# Side-chain substitutions in a minibinder against a TetR/AcrR family regulator

The target is a TetR/AcrR family transcriptional regulator.

Target sequence: MPRPLRADAQRNRDRLLATALEAFSAEGADVALESIAKRAGVGIGTLYRHFPTREALVEAVYRNELGKLCDAVPGLLETLPPDRATRAWLGRFVEYVATKHGMADALRAVIASGADPYSESRELLTGAMARLLDAMGRADVVPTDVLGTVSGIATAAAELGPVDGMLDLVVDGLRYRA

Starting minibinder sequence: RRPLTPMEKAFNKAFVAFSPAEVLLFSRIDSLEALKRRTGSGRVKSEAQAGIEATEALYRALKKALIDFAREVEAQ

This is the structural model for those sequences.
């Protein structure tokens, strides 16, 4: 069955962003955009129509990863109890932080240009965390206190290895009302 | 992939460190906002507001420093 034209355009965008993420993470800021387009099976002209500059592509990759993280909350809450949805989401947040840090080279040029790839991240992350805390009956907890704690854990994960025990402690603390 | 220069490596370390620092500054701002909402004391509200403003100024200074560092590395 042929797909709607908008669905095909979205699939092209998704492939391009996933391919770019892998390339920027593995090869750094210097990877050729033509190489990314070829790997994604997307024409170079199509890439430039969506992303006129390298910085636009890098920023879009970053924002897409943030969006996927924050957009996961409804599905997690529909399929899991709130405490398990929160635990699963915190694991994805740790992966998101690792992804962001793996893109440091590519993001440096974006930052130097004066773009603010972070401009929505506080609101999106705070909103996602607040929704999870609400579902747990913990609307009394400041969302950025949890995000701050787990951001520190996620930053340390690169040196410490798996942090599952630490994330379990955070969720145990949220279950306990003090 | 070419080796990173010492300045690129230093920027990457600063960028990694900036991530949790940013969230901790936001956590402080949000906690002070919550204090303002629940207190009945005008003095506590005023002091909390001053703390928010000082923390926001620190955040802007750290962000500016990161941007300036990124520009210095890119100019190499």
């Amino acid at each position: 069955m042929p797909r709607p034209l908008r669905a095909d355009a979205q699939r092209n965008r998704d492939r391009l962003l996933a391919t770019a993420l892998e390339a920027f993470s593995a090869e750094g800021a210097d990877v050729a955009l033509e190489s990314i387009a070829k790997r994604a099976g997307v024409g170079i002209g199509t890439l430039y129509r969506h992303f006129p500059t390298r910085e636009a592509l890098v920023e879009a990759v970053y924002r897409n990863e943030l969006g996927k993280l924050c957009d996961a909350v409804p599905g997690l809450l529909e399929t899991l109890p709130p405490d398990r949805a929160t635990r699963a989401w915190l694991g994805r947040f740790v992966e998101y932080v690792a992804t962001k840090h793996g893109m440091a080279d590519a993001l440096r040029a974006v930052i130097a240009s004066g773009a603010d790839p972070y401009s929505e991240s506080r609101e999106l992350l705070t909103g996602a965390m607040a929704r999870l805390l609400d579902a747990m009956g913990r609307a009394d907890v400041v969302p950025t206190d949890v995000l701050g704690t787990v951001s520190g854990i996620a930053t340390a994960a690169a040196e410490l290895g798996p942090v599952d025990g630490m994330l379990d402690l955070v969720v145990d603390g949220l279950r306990y009302r003090a | 992939r070419r080796p990173l220069t010492p300045m690129e490596k230093a920027f990457n370390k600063a960028f990694v460190a900036f991530s949790p620092a940013e969230v901790l500054l936001f956590s402080r701002i949000d906690s002070l906002e919550a204090l303002k909402r629940r207190t009945g004391s005008g003095r506590v509200k005023s002091e909390a507001q001053a703390g928010i403003e000082a923390t926001e100024a620190l955040y802007r200074a750290l962000k500016k420093a990161l941007i300036d560092f990124a520009r210095e590395v890119e100019a190499q």

Every structure and binding effect described here is a computer prediction, not a measurement.

(1) The first candidate makes two substitutions in the binder's first helix, Val16→Leu and Ser19→Gln. Val16 rests against target His101, while Ser19 hydrogen-bonds to target Lys100 and His101. The pair is predicted to destabilize the complex, so the starting sequence remains the working design. Leu16 keeps its predecessor's contact, while Gln19 trades His101 for target Ser151. The longer glutamine may fit poorly, though its effect is not isolated.

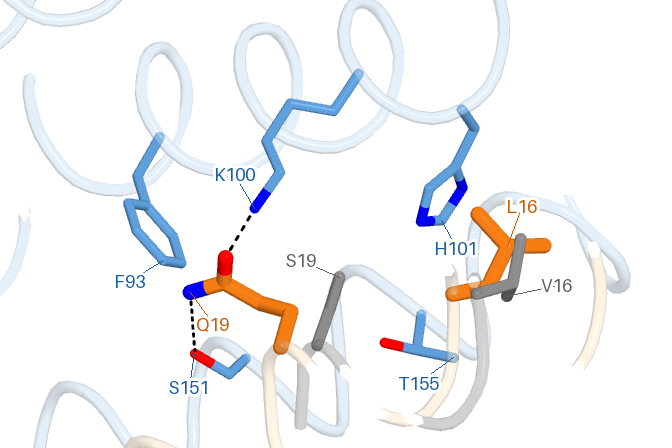
Val16→Leu and Ser19→Gln, with old side chains in gray, new ones in orange, and target residues including Lys100, His101 and Ser151 in blue. In every panel, a dashed line is a polar contact in that particular model; a bond that most other predictions lack is treated as absent in the text.

(2) Val16→Tyr alone puts an aromatic ring in place of the valine beside target His101. Predicted binding is essentially unchanged, and valine stays. Tyrosine reaches the same histidine, suggesting that the site has room for bulk but does not reward it.

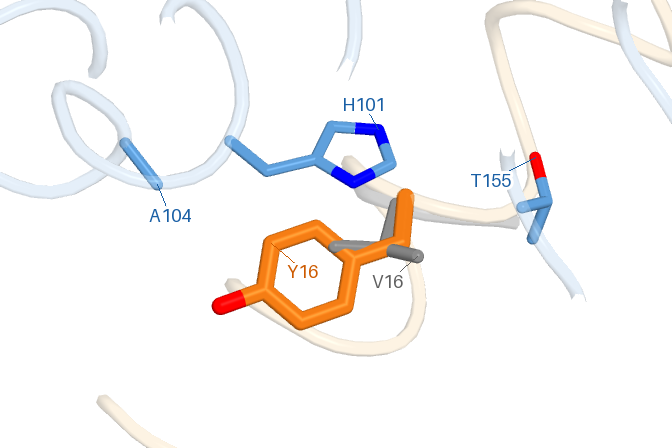
Val16→Tyr beside target His101, Ala104 and Thr155.

(3) Phe26→Trp enlarges a ring lying against target Arg122, and Tyr59→His changes a second-helix residue with no lasting target contact. This candidate is expected to be a stronger binder and becomes the working design. Trp26 keeps Arg122 and adds target Leu125 and Thr144. Since His59 makes no steady contact either, the broader indole surface is the likelier cause.

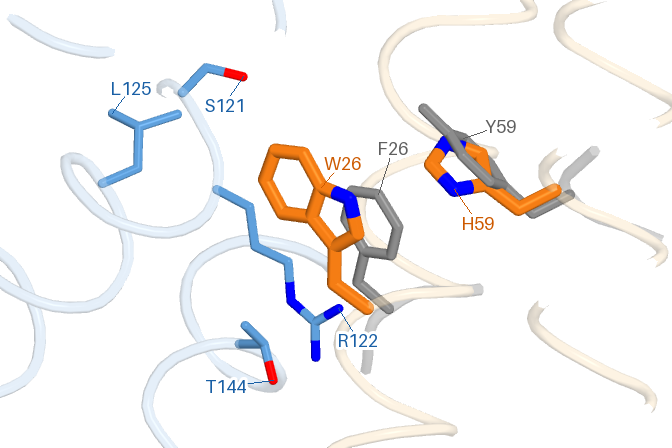
Phe26→Trp and Tyr59→His, with target Ser121, Arg122, Leu125 and Thr144.

(4) Next come Asn12→Arg and Val73→Gln. Asn12 touches target Ala104 and hydrogen-bonds to Asp105, while Val73 leans on target Arg108. The substitutions are predicted to destabilize the complex severely and are dropped. No reliable bound arrangement emerges, so the new contacts are unknown. Added positive charge near Arg108, or less nonpolar surface against it, could be responsible.

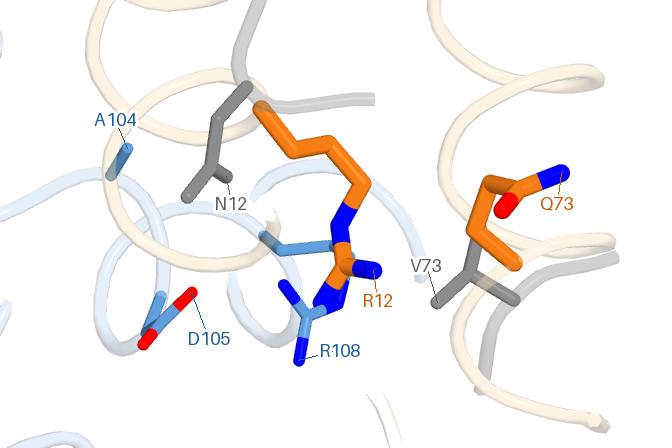
Asn12→Arg and Val73→Gln overlaid on the working design's pose, near target Ala104, Asp105 and Arg108.

(5) Val16→Gln offers target His101 a polar neighbor in place of a hydrophobic one. The modelled complex is about as stable as before, and the substitution is not kept. Glutamine also lies against the histidine, again pointing to a tolerant position.

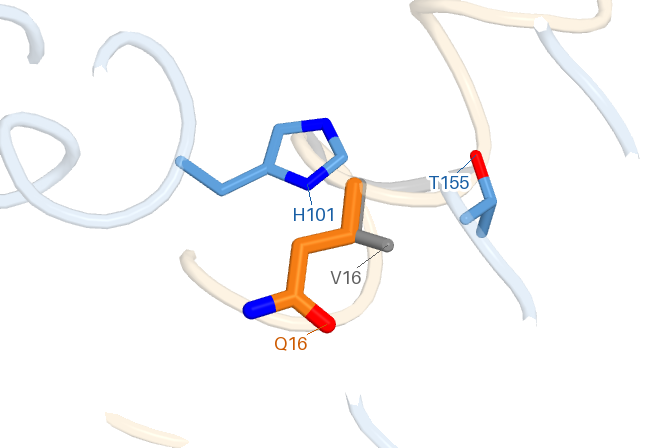
Val16→Gln beside target His101 and Thr155.

(6) Val16→Thr and Val73→Glu replace the valines touching target His101 and Arg108, respectively. A much weaker binder is expected, so both valines stay. Both contacts survive, leaving the loss without an obvious explanation. Given the tolerance at position 16, Glu73 is the likelier culprit: it forms no salt bridge with Arg108 and adds negative charge beside binder Glu74.

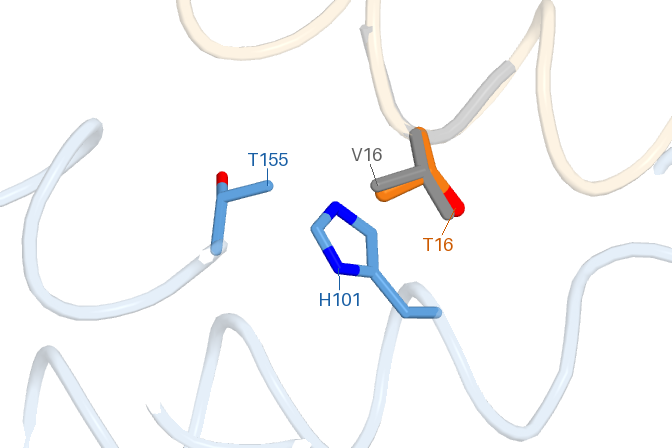
Val16→Thr beside target His101 and Thr155.

(7) Phe11→Lys replaces a ring resting on target Arg108, while Ser19→Gln revisits the serine bonded to target Lys100 and His101. The candidate is predicted to be a far weaker binder and is set aside. Gln19 holds only Lys100, Lys11 scarcely reaches Arg108, and binder Glu8 loses its salt bridge to that arginine. Swapping an aromatic face for a like charge probably hurts, though Gln19 may contribute.

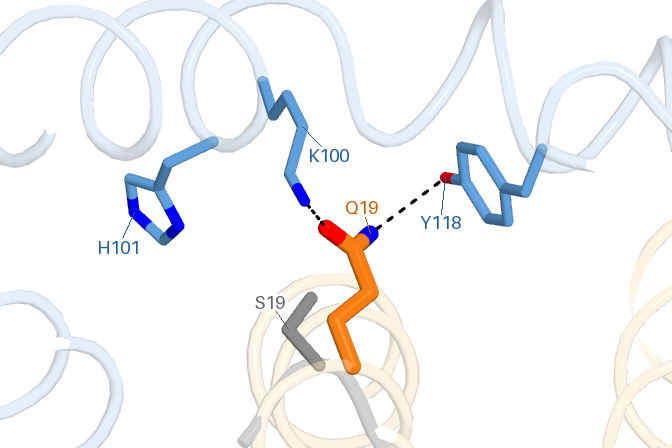
Ser19→Gln with target Lys100, His101 and Tyr118.

(8) Ile29→Asp changes a residue that only grazes target Arg122. This single substitution is predicted to destabilize the complex greatly and is rejected. The binder can no longer be placed with confidence. So marginal a contact hardly explains this, but aspartate is a poor helix former and may disturb the binder's own fold.

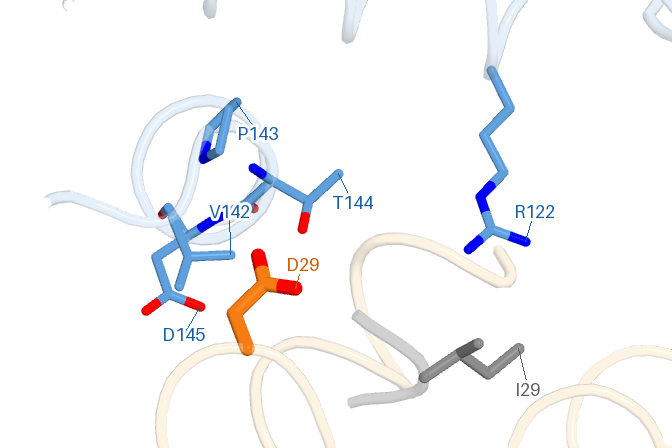
Ile29→Asp overlaid on the working design's pose, near target Arg122, Val142 and Thr144.

(9) This candidate combines Ser27→Lys with Arg71→Tyr. Ser27 touches target Thr144 and hydrogen-bonds to Asp145, while Arg71 lies against target Ala112 and bonds to its backbone. Weaker binding is predicted, and neither substitution is kept. Lys27 forms a salt bridge with Asp145, but both it and binder Trp26 lose Thr144, and Tyr71 only skims Ala112. The new charge pair apparently cannot repay the lost packing.

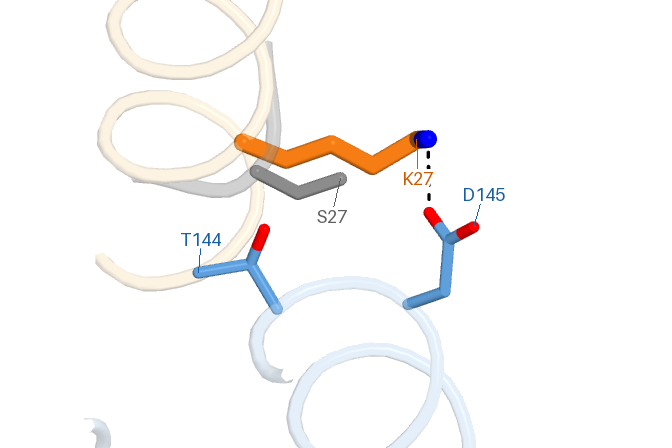
Ser27→Lys beside target Thr144 and Asp145.

(10) Val23→Thr alters a residue nestled against target Leu147, Gly148 and Ser151, and Arg71→Met replaces the arginine bonded to target Ala112. Predicted stability hardly moves, so the working design stands. Threonine, shaped much like valine, keeps all three contacts. Methionine still rests on Ala112, suggesting that the backbone hydrogen bond is dispensable.

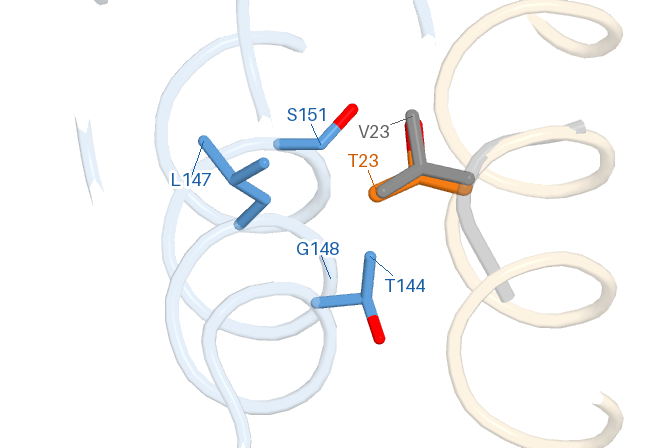
Val23→Thr among target Thr144, Leu147, Gly148 and Ser151.

(11) Leu4→Met changes a loop residue that brushes target Asp105. With it comes Asp30→His, at a binder aspartate that forms a salt bridge with target Arg122 and a hydrogen bond with Thr144. The result is expected to be a weaker binder and is discarded. Met4 stays peripheral, while His30 gives up both partners for target Val142. Losing the carboxylate's polar contacts is the likely cost.

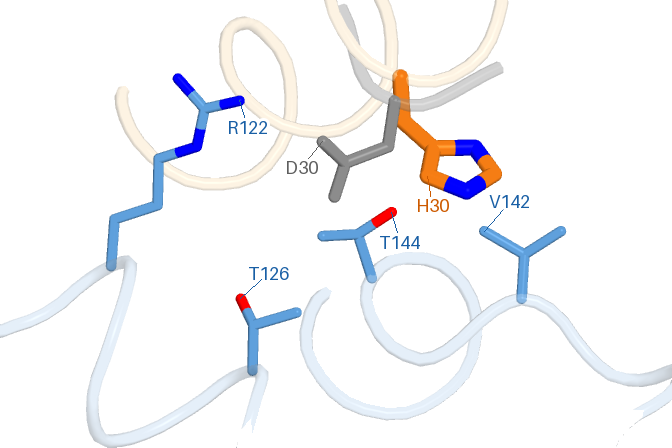
Binder Asp30→His with target Arg122, Val142 and Thr144.

(12) Leu25→Ala and Ala34→Leu affect two first-helix positions, neither in steady contact with the target. Together they are predicted to stabilize the complex, and both enter the working design. Ala25 still has no steady partner and Leu34 just reaches target Val142, so the contacts do not explain the gain. Packing within the binder may play a part.

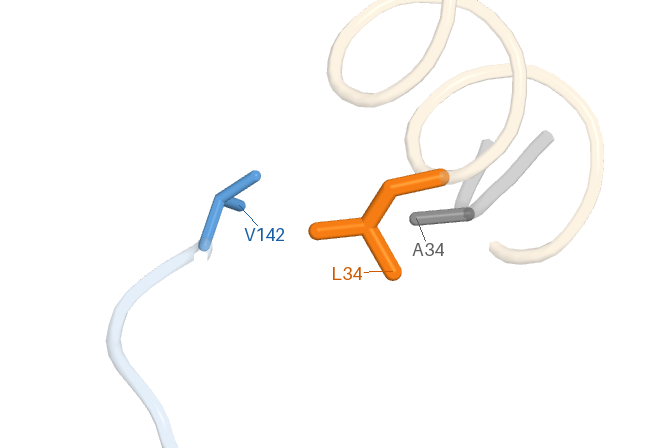
Ala34→Leu near target Val142.

(13) Val16→Ile adds a carbon beside target His101, and Ala70→Met lengthens a small residue tucked against target Ile111 and Ala112. The predicted complex is much less stable, and the pair is dropped. Ile16 keeps His101, while Met70 touches target Arg108 and Ile111, and binder Phe15 loses its own contact with Ile111. Methionine may be wedging apart a closely fitted patch.

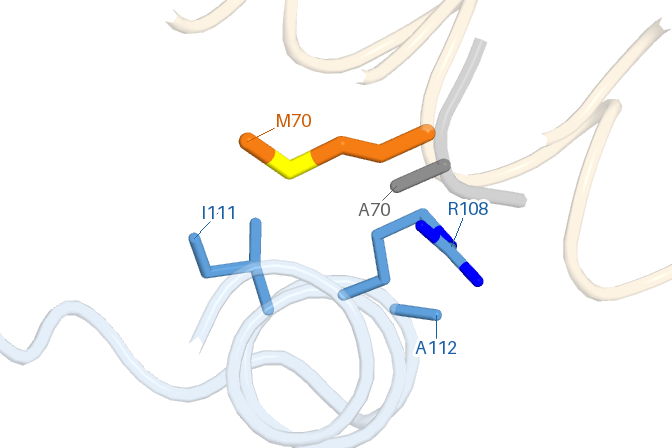
Ala70→Met among target Arg108, Ile111 and Ala112.

(14) Pro20→Tyr replaces a first-helix proline that contacts target Ser151 and Thr155. A stronger binder is expected, and the tyrosine is carried forward. Tyr20 lies against target Ser151 and Gly152, where glycine's lack of a side chain may leave room for a flat ring. Removing proline could also ease the helix. Binder Ser19 loses its hydrogen bond to target His101, so that bond appears nonessential.

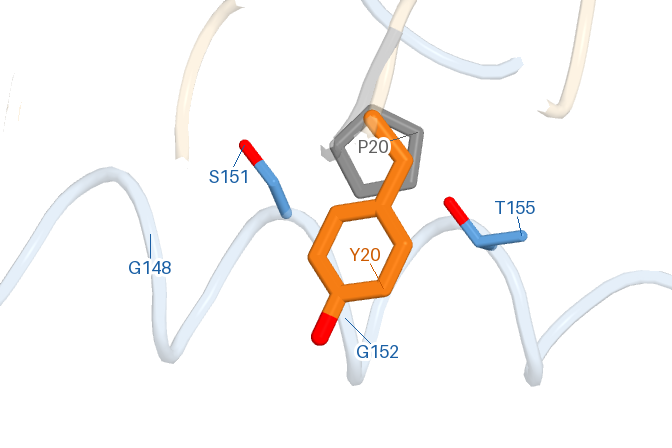
Pro20→Tyr with target Gly148, Ser151, Gly152 and Thr155.

(15) The next pair is Trp26→Gln and Ser31→Thr. Trp26 now spans target Ser121, Arg122, Leu125 and Thr144, whereas Ser31 sits at the fringe of target Val142 and Asp145. The substitutions are predicted to destabilize the complex and are not adopted. Thr31 remains marginal, Gln26 keeps only Arg122 and Thr144, and binder Asp30 loses its salt bridge. The missing ring surface probably accounts for the decline.

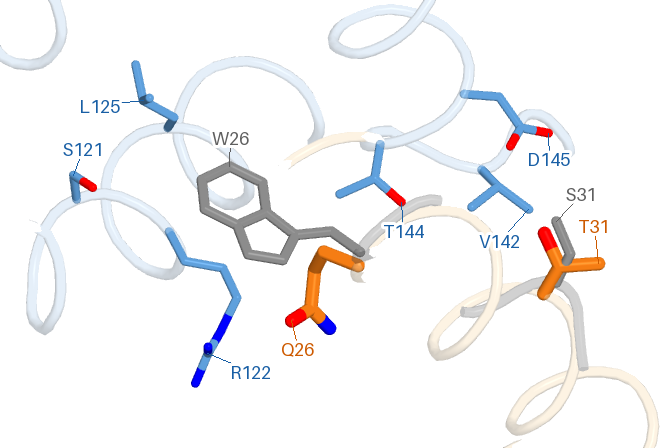
Trp26→Gln and Ser31→Thr with target Ser121, Arg122, Leu125, Val142, Thr144 and Asp145.

(16) Val23→Asp and Trp26→Lys put charges in place of the valine on target Leu147 and Ser151 and the tryptophan covering the target's Arg122 patch. This candidate is expected to bind more weakly and is passed over. Asp23 hydrogen-bonds to Ser151 but leaves Leu147, and Lys26 retains only target Thr144. Both sites seem better served by uncharged packing, though the two effects cannot be separated.

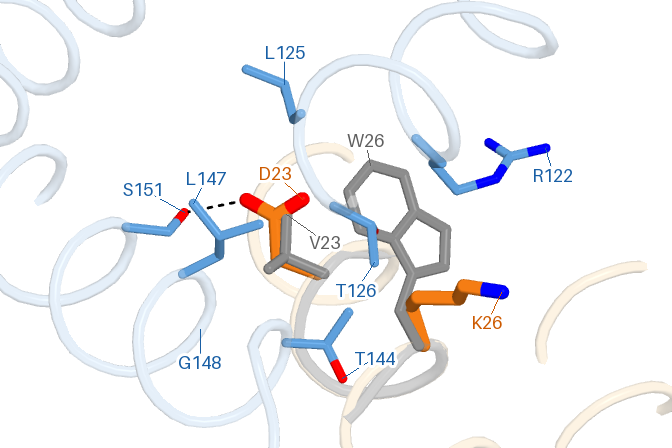
Val23→Asp and Trp26→Lys with target Arg122, Leu125, Thr144, Leu147 and Ser151.

(17) Ile29→Thr and Leu66→Ser introduce hydroxyls where isoleucine grazes target Arg122 and leucine rests on target Ile111. The predicted effect is roughly neutral, leaving the working design as it is. Both new residues touch those partners only lightly. Leu66's contact thus seems expendable, and position 29 may accept threonine because, unlike aspartate, it is uncharged and branched like isoleucine.

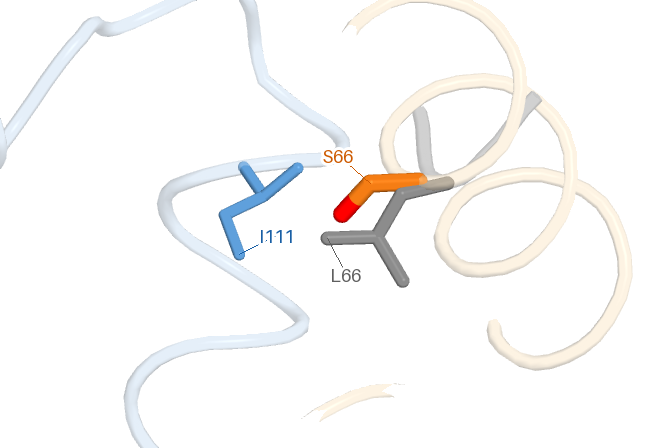
Leu66→Ser beside target Ile111.

(18) Ser31→Tyr enlarges the serine bordering target Val142 and Asp145, and Ala70→Lys replaces the alanine now set against target Arg108, Ile111 and Ala112. A far weaker binder is predicted, and neither substitution is retained. There is no dependable model of this complex. Lysine could crowd the site, as methionine seemed to, and repel Arg108, but Tyr31 may share the blame.

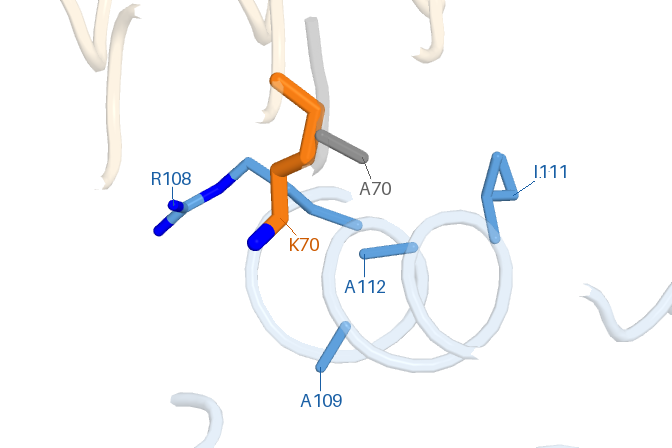
Ala70→Lys overlaid on the working design's pose, among target Arg108, Ala109, Ile111 and Ala112.

The best design overall is candidate 14, which carries Pro20→Tyr, Leu25→Ala, Phe26→Trp, Ala34→Leu and Tyr59→His. It is expected to be a much stronger binder than the starting design, and its interface is modelled with confidence.

Final sequence: RRPLTPMEKAFNKAFVAFSYAEVLAWSRIDSLELLKRRTGSGRVKSEAQAGIEATEALHRALKKALIDFAREVEAQ

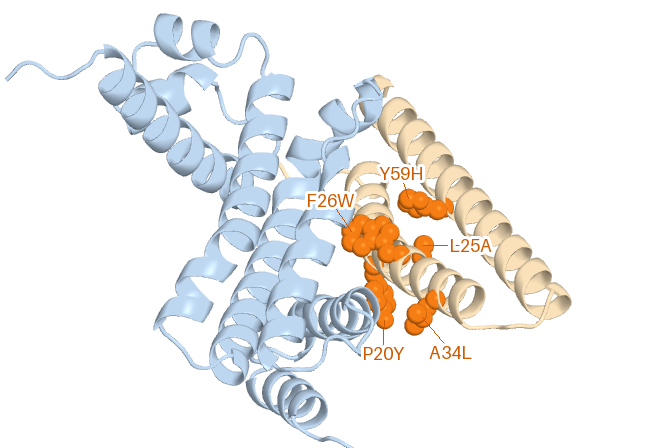
The whole final complex, with the target in pale blue, the binder in pale orange and side chains that differ from the start as orange spheres.

Against this target, the predictions favor a row of aromatic side chains along the binder's first helix. Phe11 meets target Arg108, Tyr20 covers target Ser151 and Gly152, and Trp26 spreads over target Arg122 and Leu125. Phe15, never varied here, sits among target Lys100, Ala104, Leu107, Ile111 and Tyr118. Around these rings, the favored designs keep a compact uncharged residue at 23, serines at 19 and 27, Asn12 bonded to target Asp105, and an aspartate at 30 paired with target Arg122.

On the second helix, they keep a small Ala70 and a nonpolar Val73 close to target Arg108, which binder Glu8 and Glu74 hold through salt bridges. Binder positions 16 and 66 appear more forgiving. The predictions argue against long side chains at 70, aspartate at 29, and charges at 11, 23, 26 or 73, although all of these except the aspartate are inferred from paired substitutions.